# Designing an antibody against ribosomal protein eL20

This site poses a problem of mixed chemistry. Its strands, a helical stretch and a loop set charged and polar groups close beside hydrophobic side chains, so a binder must cover the greasy parts while replacing the hydrogen bonds that water supplies to the rest. The target is large ribosomal subunit protein eL20 from Methanomethylophilaceae, and the binder is an antibody Fv.

Target sequence: MKAFRITGTYANPRKRQDFSIEMSGIDEVAVREKALSTLGSKHKLKRREIEIESIVEVPRDQVQSHVVQYEIGE

Starting design: VH: QVQLQESGPGLVEPSGTLSLTCAVSGGSISDLNSWTWVRQTPGTGLEWIGEINYDGKINYNPSLKSRVTISVDKSKNQFSLKLSSVIAADTAAYYCARSGEFSTRPVYWGQGTLVTVSS VL: DIQMTQSPSSLSASVGDRVSITCRASQNVRLLRNWYQQKPGKAPKLLINAATNRQSGVPSRVSGSGSGTDFTLTISSLQSEDFATYYCQQGYGVPRTFGQGTKVEIK

The predicted pose of the binder on its target:
């Protein structure tokens, strides 16, 4: 399990909003799907309303998410 | 509309503890937003102190981490800042702020409160 | 820490002028780059988020451009309400950091 930081934008009713979230996963393909599913369920957004700009692997000591920190082990 | 209001003592003695509370109204403290403290001095500008991020982790500015505690009380719809062992350089306007959902940038800011460290 | 270096630190301009403020980040901050305006005695006001997206109530003369390491705020025709201090900000890394500010003054 690796930690990734995913950045992009999603449609707000009137203006696009930026996001920055972290996900654990095996690779970028897995974490892309995880991010789209999470944003879709929490924001009730369709996938076409979400634009991912970057997916970057993050070292353990730079993880900002509690859930991801737990999932990648210690 | 979400509104934020800082409160706490405006004067703190050197070596004491600065303690501020941010009361949130017009909305509730959400797990999807980040809740942030920022301070500002004329000499050093804007300095991010720390945040409660969208999944509840508290991230601190490493320069302040040994002296700072941020906490949340969802039942009172408030979050707080404590800064221990204060010095004159901690004199600043202190702001609380809220991000958008899954975002790290402050959007809604309180009015700010001046805290002076002086004997 | 990701350093945010603004240029210039101050400028004098007249109503109608085109002004540009630049910000250099020491690391790529992706879309997590923002511009704030601050007037004396007030909290900062978000103008631009996600590099180029204007917030509600921000006039079209204010625009953002550039990359995750070098980005610019442009005011194409300066108005009296634009005299303020401007800050760039990154929200990608911890700590979140601001530029030192650019004071825009009336000539």

Nothing here is measured in a lab: structures and outcomes alike are computed. Each mutant is built from and compared with the reference, the best design so far. Numbering runs sequentially along each chain. Binder residues are marked heavy or light, and unmarked residues belong to the target.

## From the strands to the helix

Q: Does tryptophan in place of light Tyr92 affect binding?

A: It seems to: predicted binding improves, and this mutant becomes the reference. The CDR-L3 tyrosine rests on Arg5 and Thr7, with a backbone hydrogen bond to Gln64. Tryptophan keeps these, reaches Val56 and adds a backbone hydrogen bond to Arg5. The larger ring probably covers this strand surface more fully.

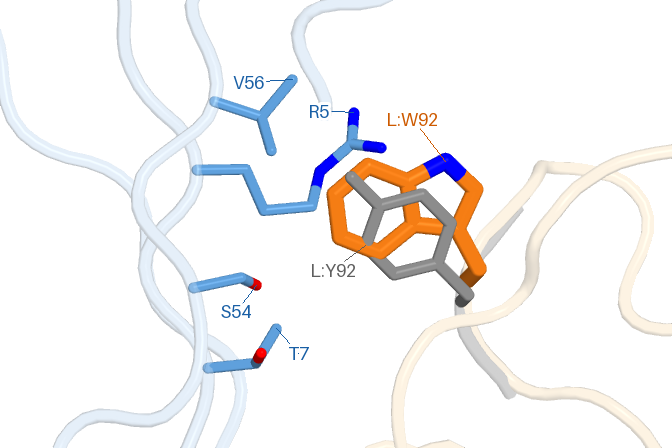
Tryptophan in place of light Tyr92 near Arg5, Thr7 and Val56, with the old side chain gray, the new one orange and target residues blue. In every panel, a dashed line is a polar contact in that particular model; only those that persist from model to model count as bonds in the text.

Q: Weaker or stronger: glutamate in place of heavy Asp55, serine in place of light Arg30 and alanine in place of light Leu32?

A: Much weaker, by prediction. In CDR-H2, glutamate still bonds to Ser65 but drops the hydrogen bond to the Val67 backbone, and heavy Asn59 lets go of Gln64. In CDR-L1, serine bonds to Ser54, while alanine gives up leucine's packing on Thr7 and Ser20. Either region could be responsible.

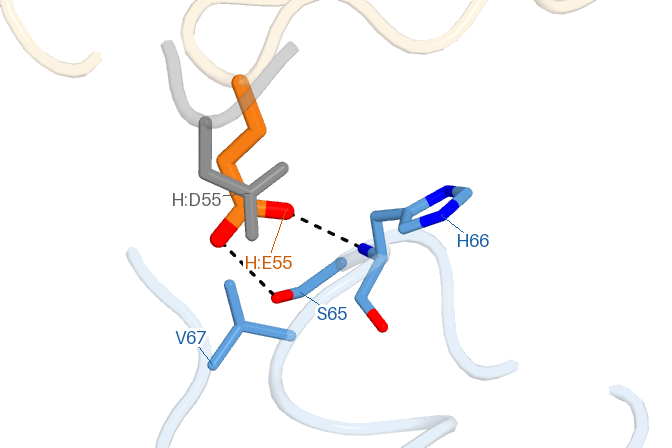
Glutamate in place of heavy Asp55, beside Ser65, His66 and Val67.

Q: Better, worse or a tie: arginine in place of heavy Phe102?

A: Far worse in the prediction, with no reliable bound arrangement. The CDR-H3 phenylalanine nestles among Ile21, Leu39, Lys42 and His43 while its backbone pairs with that of Ser20. A positive charge is probably costly in this largely hydrophobic pocket edged by lysine.

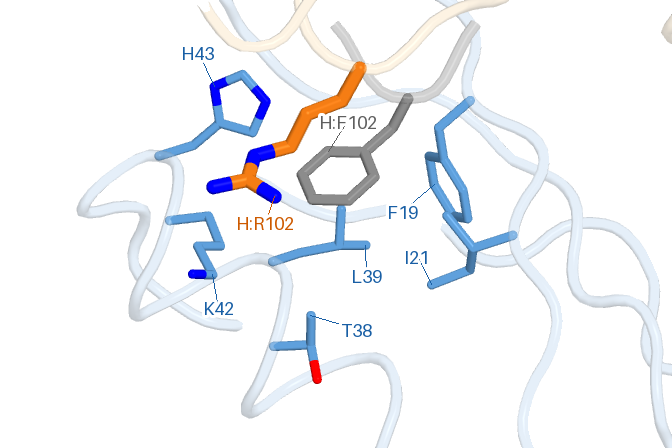
Arginine in place of heavy Phe102, overlaid on the earlier design's pose near Ile21, Leu39, Lys42 and His43.

## Asp18 and the loop around Gln64

Q: How does serine in place of heavy Arg105 stack up against the reference?

A: Ahead on predicted binding, so it is carried forward. The CDR-H3 arginine makes a salt bridge with Asp18 and a hydrogen bond to Gln17, whereas serine simply hydrogen-bonds to Asp18. However, heavy Ser103 and light Leu32 now press against Asp18, and light Asn49 bonds to its backbone. Removing bulk seems to let the neighbours close in, outweighing the lost charge pair.

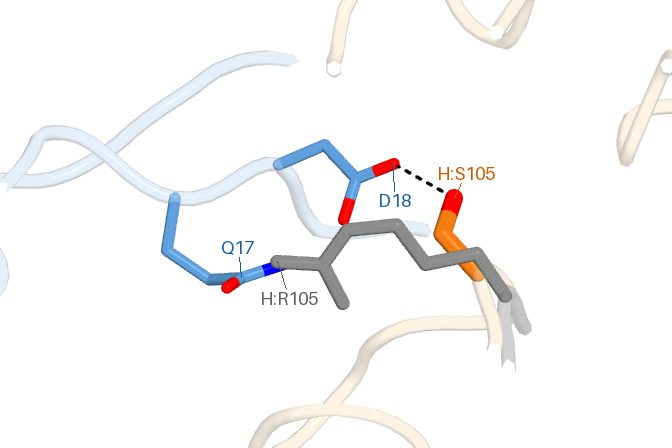
Serine in place of heavy Arg105, beside Gln17 and Asp18.

Q: What is the expected effect of glycines in place of heavy Tyr54 and heavy Asp55, with threonine in place of heavy Ser103?

A: They are expected to diminish binding greatly. The glycines abandon tyrosine's contacts with Ile21 and Glu22 and aspartate's with Ser65, His66 and Val67. Threonine retains Asp18 but loses Gln17. Stripping CDR-H2 of side chains, and perhaps stiffness, is a plausible cause, though it is not isolated.

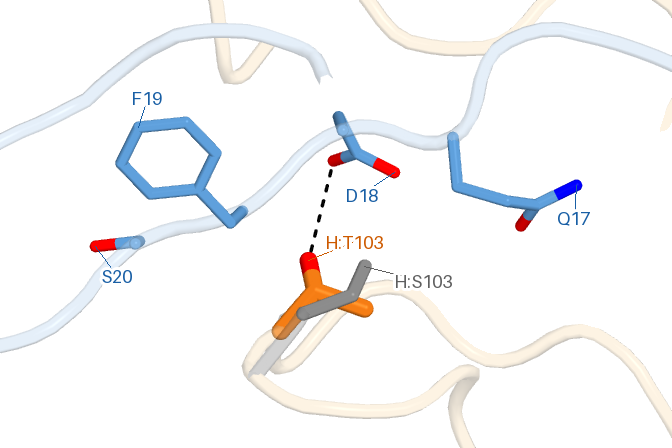
Threonine in place of heavy Ser103, near Gln17, Asp18 and Ser20.

Q: For tighter binding, is it worth making a mutant with proline in place of heavy Tyr54, alanine in place of light Arg30 and tyrosine in place of light Asn49?

A: No, it is predicted to bind far worse. Proline loses Ile21 and Glu22, and alanine only grazes Ser54, where arginine packed. The new framework tyrosine lies against Gln17 and Asp18 and bonds to the Arg16 backbone, but forfeits asparagine's hydrogen bonds to Asp18. Any of these losses could matter.

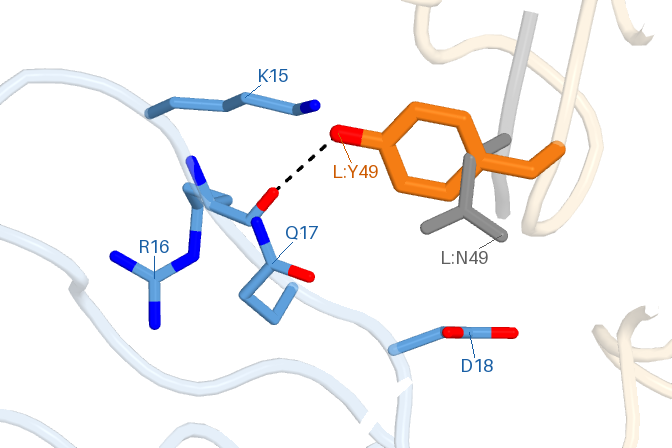
Tyrosine in place of light Asn49, near Arg16, Gln17 and Asp18.

Q: Does tyrosine in place of heavy Asp55 affect binding?

A: It doesn't appear to in the prediction, and the reference stays. Aspartate's hydrogen bonds along Ser65, His66 and Val67 give way to ring packing on Gln64 and Ser65 and a bond to the Glu22 backbone. Heavy Tyr54 leaves Ile21 and bonds to the Ser20 backbone. The trade looks even, suggesting that no negative charge is required here.

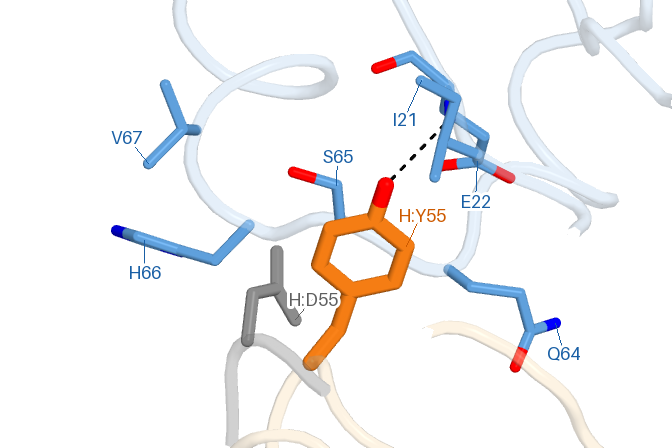
Tyrosine in place of heavy Asp55, near Glu22, Gln64, Ser65 and His66.

## The rim and the neighbouring loops

Q: Weaker or stronger: tyrosine in place of heavy Leu32, histidine in place of light Leu31 and glutamine in place of light Asn53?

A: Neither, as modelled, so none is kept. The CDR-H1 tyrosine adds a hydrogen bond to the existing contact with Lys42. Histidine bonds to Glu53 but leaves Gly8, and the CDR-L2 glutamine settles against Arg16. Such new polar contacts may only repay the cost of displacing water.

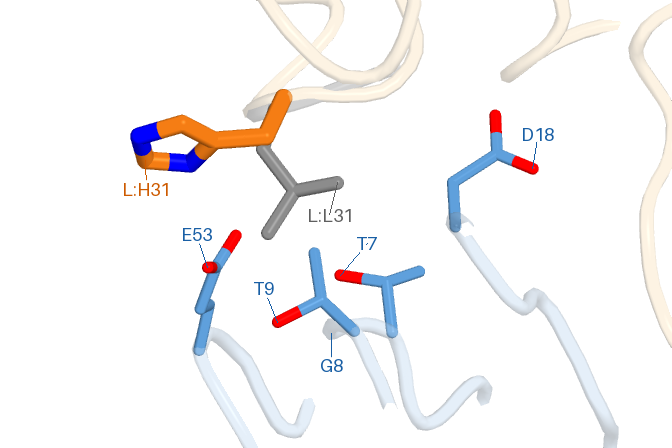
Histidine in place of light Leu31, near Gly8 and Glu53.

Q: Better, worse or a tie: leucine in place of heavy Asn53, alanine in place of heavy Asn59 and isoleucine in place of light Arg54?

A: Worse, the prediction says. Both CDR-H2 asparagines hydrogen-bond to the Gln64 backbone; leucine merely leans on Gln64, and alanine loses touch. Light position 54 has no lasting contact before or after. Leaving the target's loop short of polar partners is the likeliest explanation.

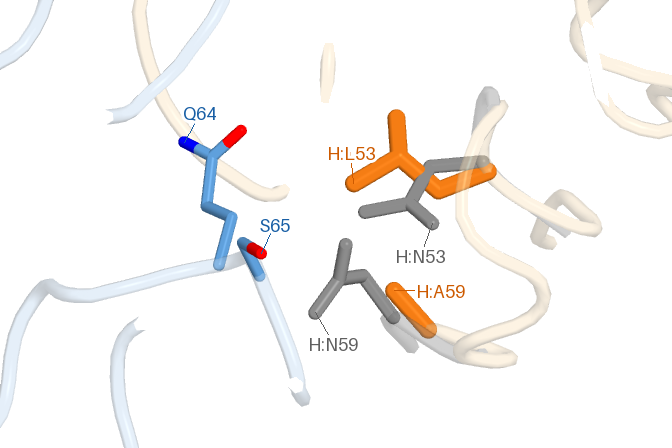
Leucine in place of heavy Asn53 and alanine in place of heavy Asn59, near Gln64 and Ser65.

Q: How does asparagine in place of light Gly93 compare with the reference?

A: Roughly level on predicted binding, and it is not adopted. The CDR-L3 glycine just brushes Gln64, while asparagine hydrogen-bonds to Arg5. That arginine may be equally content with water.

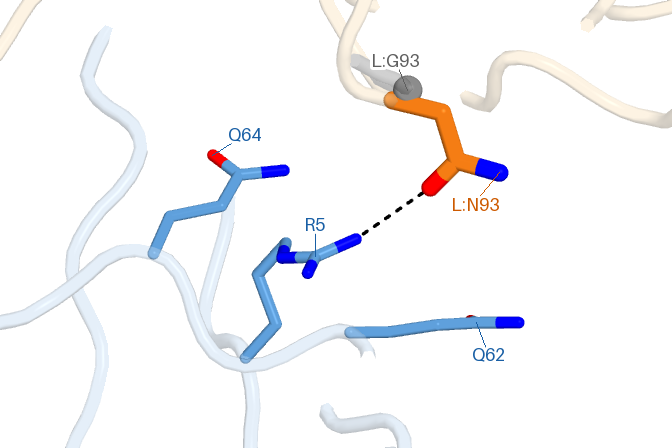
Asparagine in place of light Gly93, near Arg5, Gln62 and Gln64.

Q: What should we expect from phenylalanine in place of heavy Tyr54, serine in place of heavy Glu101 and glycine in place of heavy Ser103?

A: Binding is expected to diminish. Lacking the hydroxyl, the ring loses its bond to the Glu22 backbone and moves from Ile21 to Lys42. Serine preserves glutamate's contacts with Tyr10 and His43, but glycine surrenders the hydrogen bonds to Gln17 and Asp18. The two missing hydroxyls are reasonable suspects.

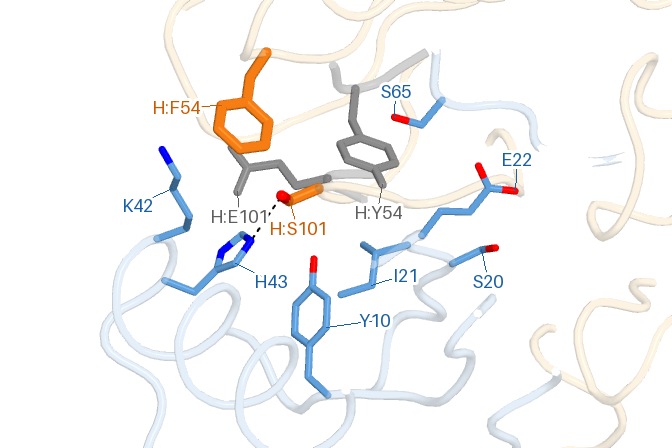
Serine in place of heavy Glu101 and phenylalanine in place of heavy Tyr54, near Tyr10, Ile21, Glu22, Lys42 and His43.

Q: Is lysine in place of light Arg54 worth making for tighter binding?

A: Probably not; predicted binding looks unchanged. Neither side chain holds a contact with the target, and the charge is conserved. Elsewhere, heavy Leu32 slips off Lys42 at no apparent cost.

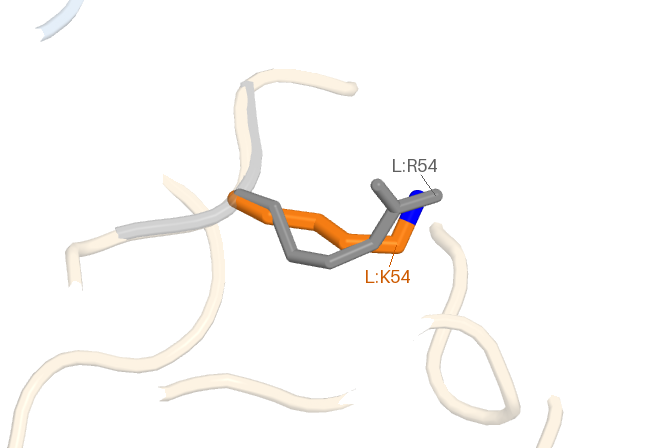
Lysine in place of light Arg54, with no target residue close enough to draw.

## The heavy loops and the light-chain flank

Q: Is binding affected by tryptophan in place of heavy Leu32, tyrosine in place of heavy Asp55 and isoleucine in place of heavy Phe102?

A: It seems so: predicted binding improves, and all three enter the reference. Tryptophan rests on His43, whereas leucine touched Lys42. Isoleucine keeps Ile21, His43 and the backbone pairing with Ser20, exchanging Leu39 and Lys42 for Tyr10 and Phe19. Tyrosine again spans Glu22, Gln64 and Ser65. Since it was neutral alone, better hydrophobic packing by the other two is a tempting explanation, but the gain belongs to the combination.

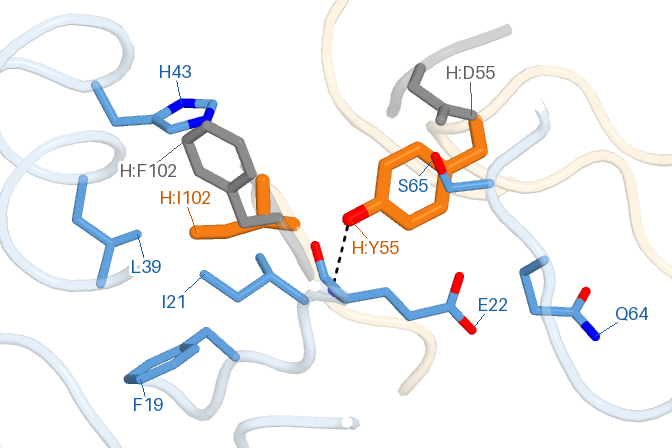
Isoleucine in place of heavy Phe102 and tyrosine in place of heavy Asp55, near Phe19, Ile21, Glu22, His43, Gln64 and Ser65.

Q: Weaker or stronger: threonine in place of light Arg30, asparagine in place of light Leu32 and leucine in place of light Arg54?

A: Weaker, as computed. Threonine only skims Ser54, asparagine gives up leucine's packing on Thr7 and Asp18, and the new leucine loses a faint touch on Lys15. Heavy Ile102 also parts from Tyr10. A looser CDR-L1 may be responsible.

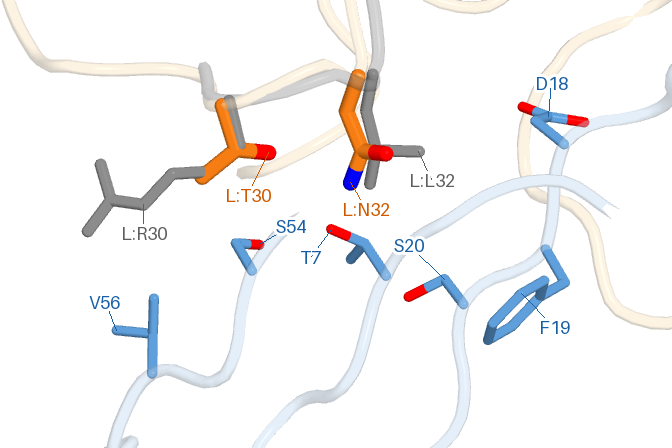
Asparagine in place of light Leu32 and threonine in place of light Arg30, near Thr7, Asp18, Ser20 and Ser54.

Q: Better, worse or a tie: histidine in place of heavy Tyr55, glycine in place of heavy Glu101 and lysine in place of light Arg30?

A: Predicted to be far worse. Histidine keeps Ser65 but loses Glu22 and Gln64, while lysine preserves the contact with Ser54. Glycine loses the backbone hydrogen bond to Tyr10, and neighbouring heavy Ile102 unpairs from Ser20. Added flexibility may unsettle CDR-H3, although the histidine could contribute too.

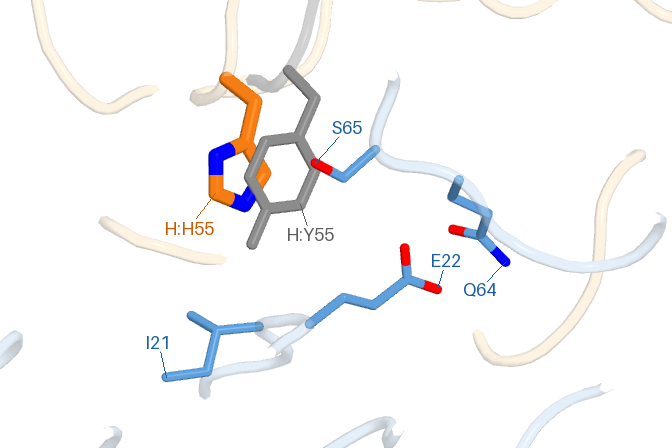
Histidine in place of heavy Tyr55, near Glu22, Gln64 and Ser65.

Q: How does proline in place of light Leu32 stack up against the reference?

A: About level in the prediction, so leucine stays. Proline remains against Asp18 but releases Thr7. Light Leu31 takes over that contact and light Arg33 forms a salt bridge with Glu53, so the loop appears to compensate.

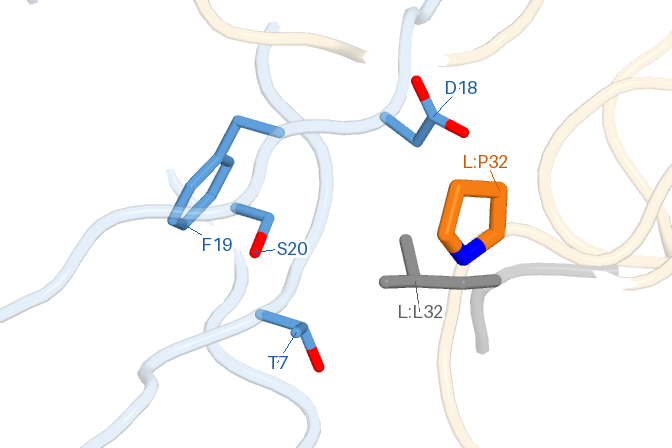
Proline in place of light Leu32, near Thr7 and Asp18.

Q: What is the expected effect of valines in place of heavy Tyr55 and heavy Ser105, with isoleucine in place of light Leu32?

A: Binding is expected to fall sharply. No trustworthy complex emerges, so new contacts cannot explain the result. Valine's side chain cannot reproduce tyrosine's hydrogen bond to the Glu22 backbone or serine's to Asp18, and isoleucine alters the shape facing Thr7 and Asp18, but their shares are unknown.

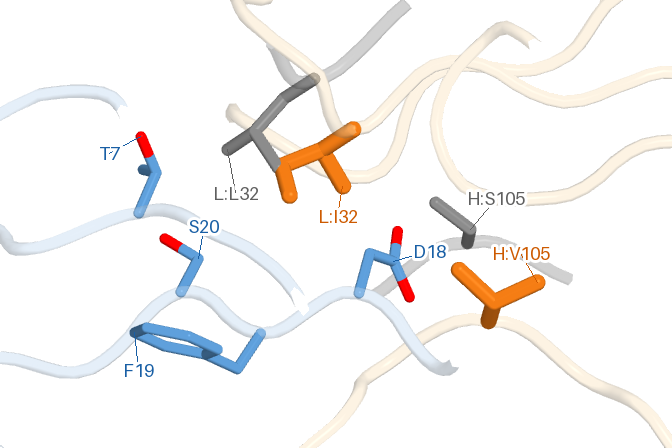
Isoleucine in place of light Leu32 and valine in place of heavy Ser105, near Thr7, Asp18 and Ser20.

Q: Is threonine in place of light Ser56 worth making for tighter binding?

A: Probably not; modelled binding holds steady, and the reference stands. Both side chains only graze Lys15 from CDR-L2, so the extra methyl group likely has little to do.

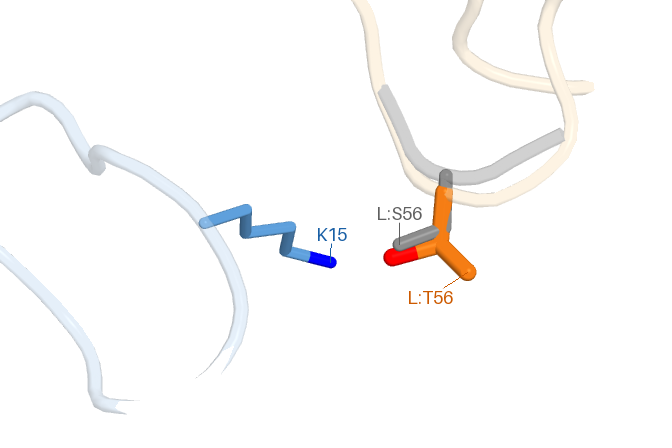
Threonine in place of light Ser56, beside Lys15.

## What the site asks of a binder

The best design carries heavy Trp32, Tyr55, Ile102 and Ser105 with light Trp92. It is predicted to bind far better than the start, with a confidently modelled interface.

Final design: VH: QVQLQESGPGLVEPSGTLSLTCAVSGGSISDWNSWTWVRQTPGTGLEWIGEINYYGKINYNPSLKSRVTISVDKSKNQFSLKLSSVIAADTAAYYCARSGEISTSPVYWGQGTLVTVSS VL: DIQMTQSPSSLSASVGDRVSITCRASQNVRLLRNWYQQKPGKAPKLLINAATNRQSGVPSRVSGSGSGTDFTLTISSLQSEDFATYYCQQGWGVPRTFGQGTKVEIK

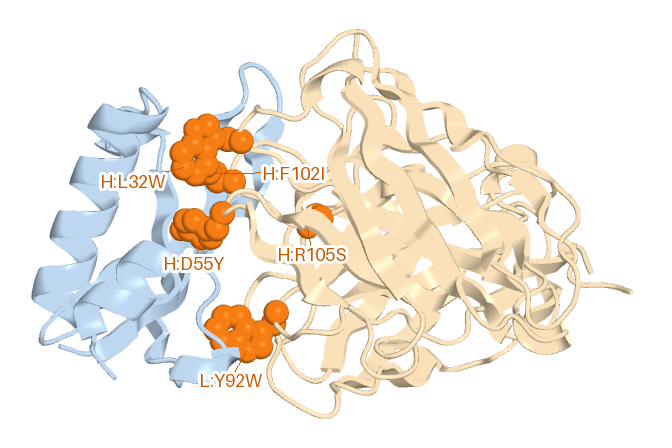
The whole final complex, with the target pale blue, the binder pale orange and side chains that differ from the start as orange spheres.

The predictions favor a large aromatic ring at light 92, covering Arg5, Thr7 and Val56, and a hydrophobic side chain at heavy 102, beside Ile21 and His43, with its backbone paired to Ser20. Isoleucine serves there in company with heavy Trp32 and Tyr55. Around Asp18 they favor compact hydrogen-bonding groups: serine at heavy 105 and, on less direct evidence, heavy Ser103 and light Asn49.

In CDR-H2, they favor keeping heavy Asn53 and Asn59 as polar partners for Gln64, tyrosine at heavy 54, and tyrosine or aspartate at heavy 55. Light 32 accepts leucine or proline against Asp18.

Above all, the predictions argue against arginine at heavy 102. Combinations that put glycine into the heavy contact loops or remove their hydrogen-bonding groups also fare poorly, while extra polar contacts at the rim bring no predicted gain.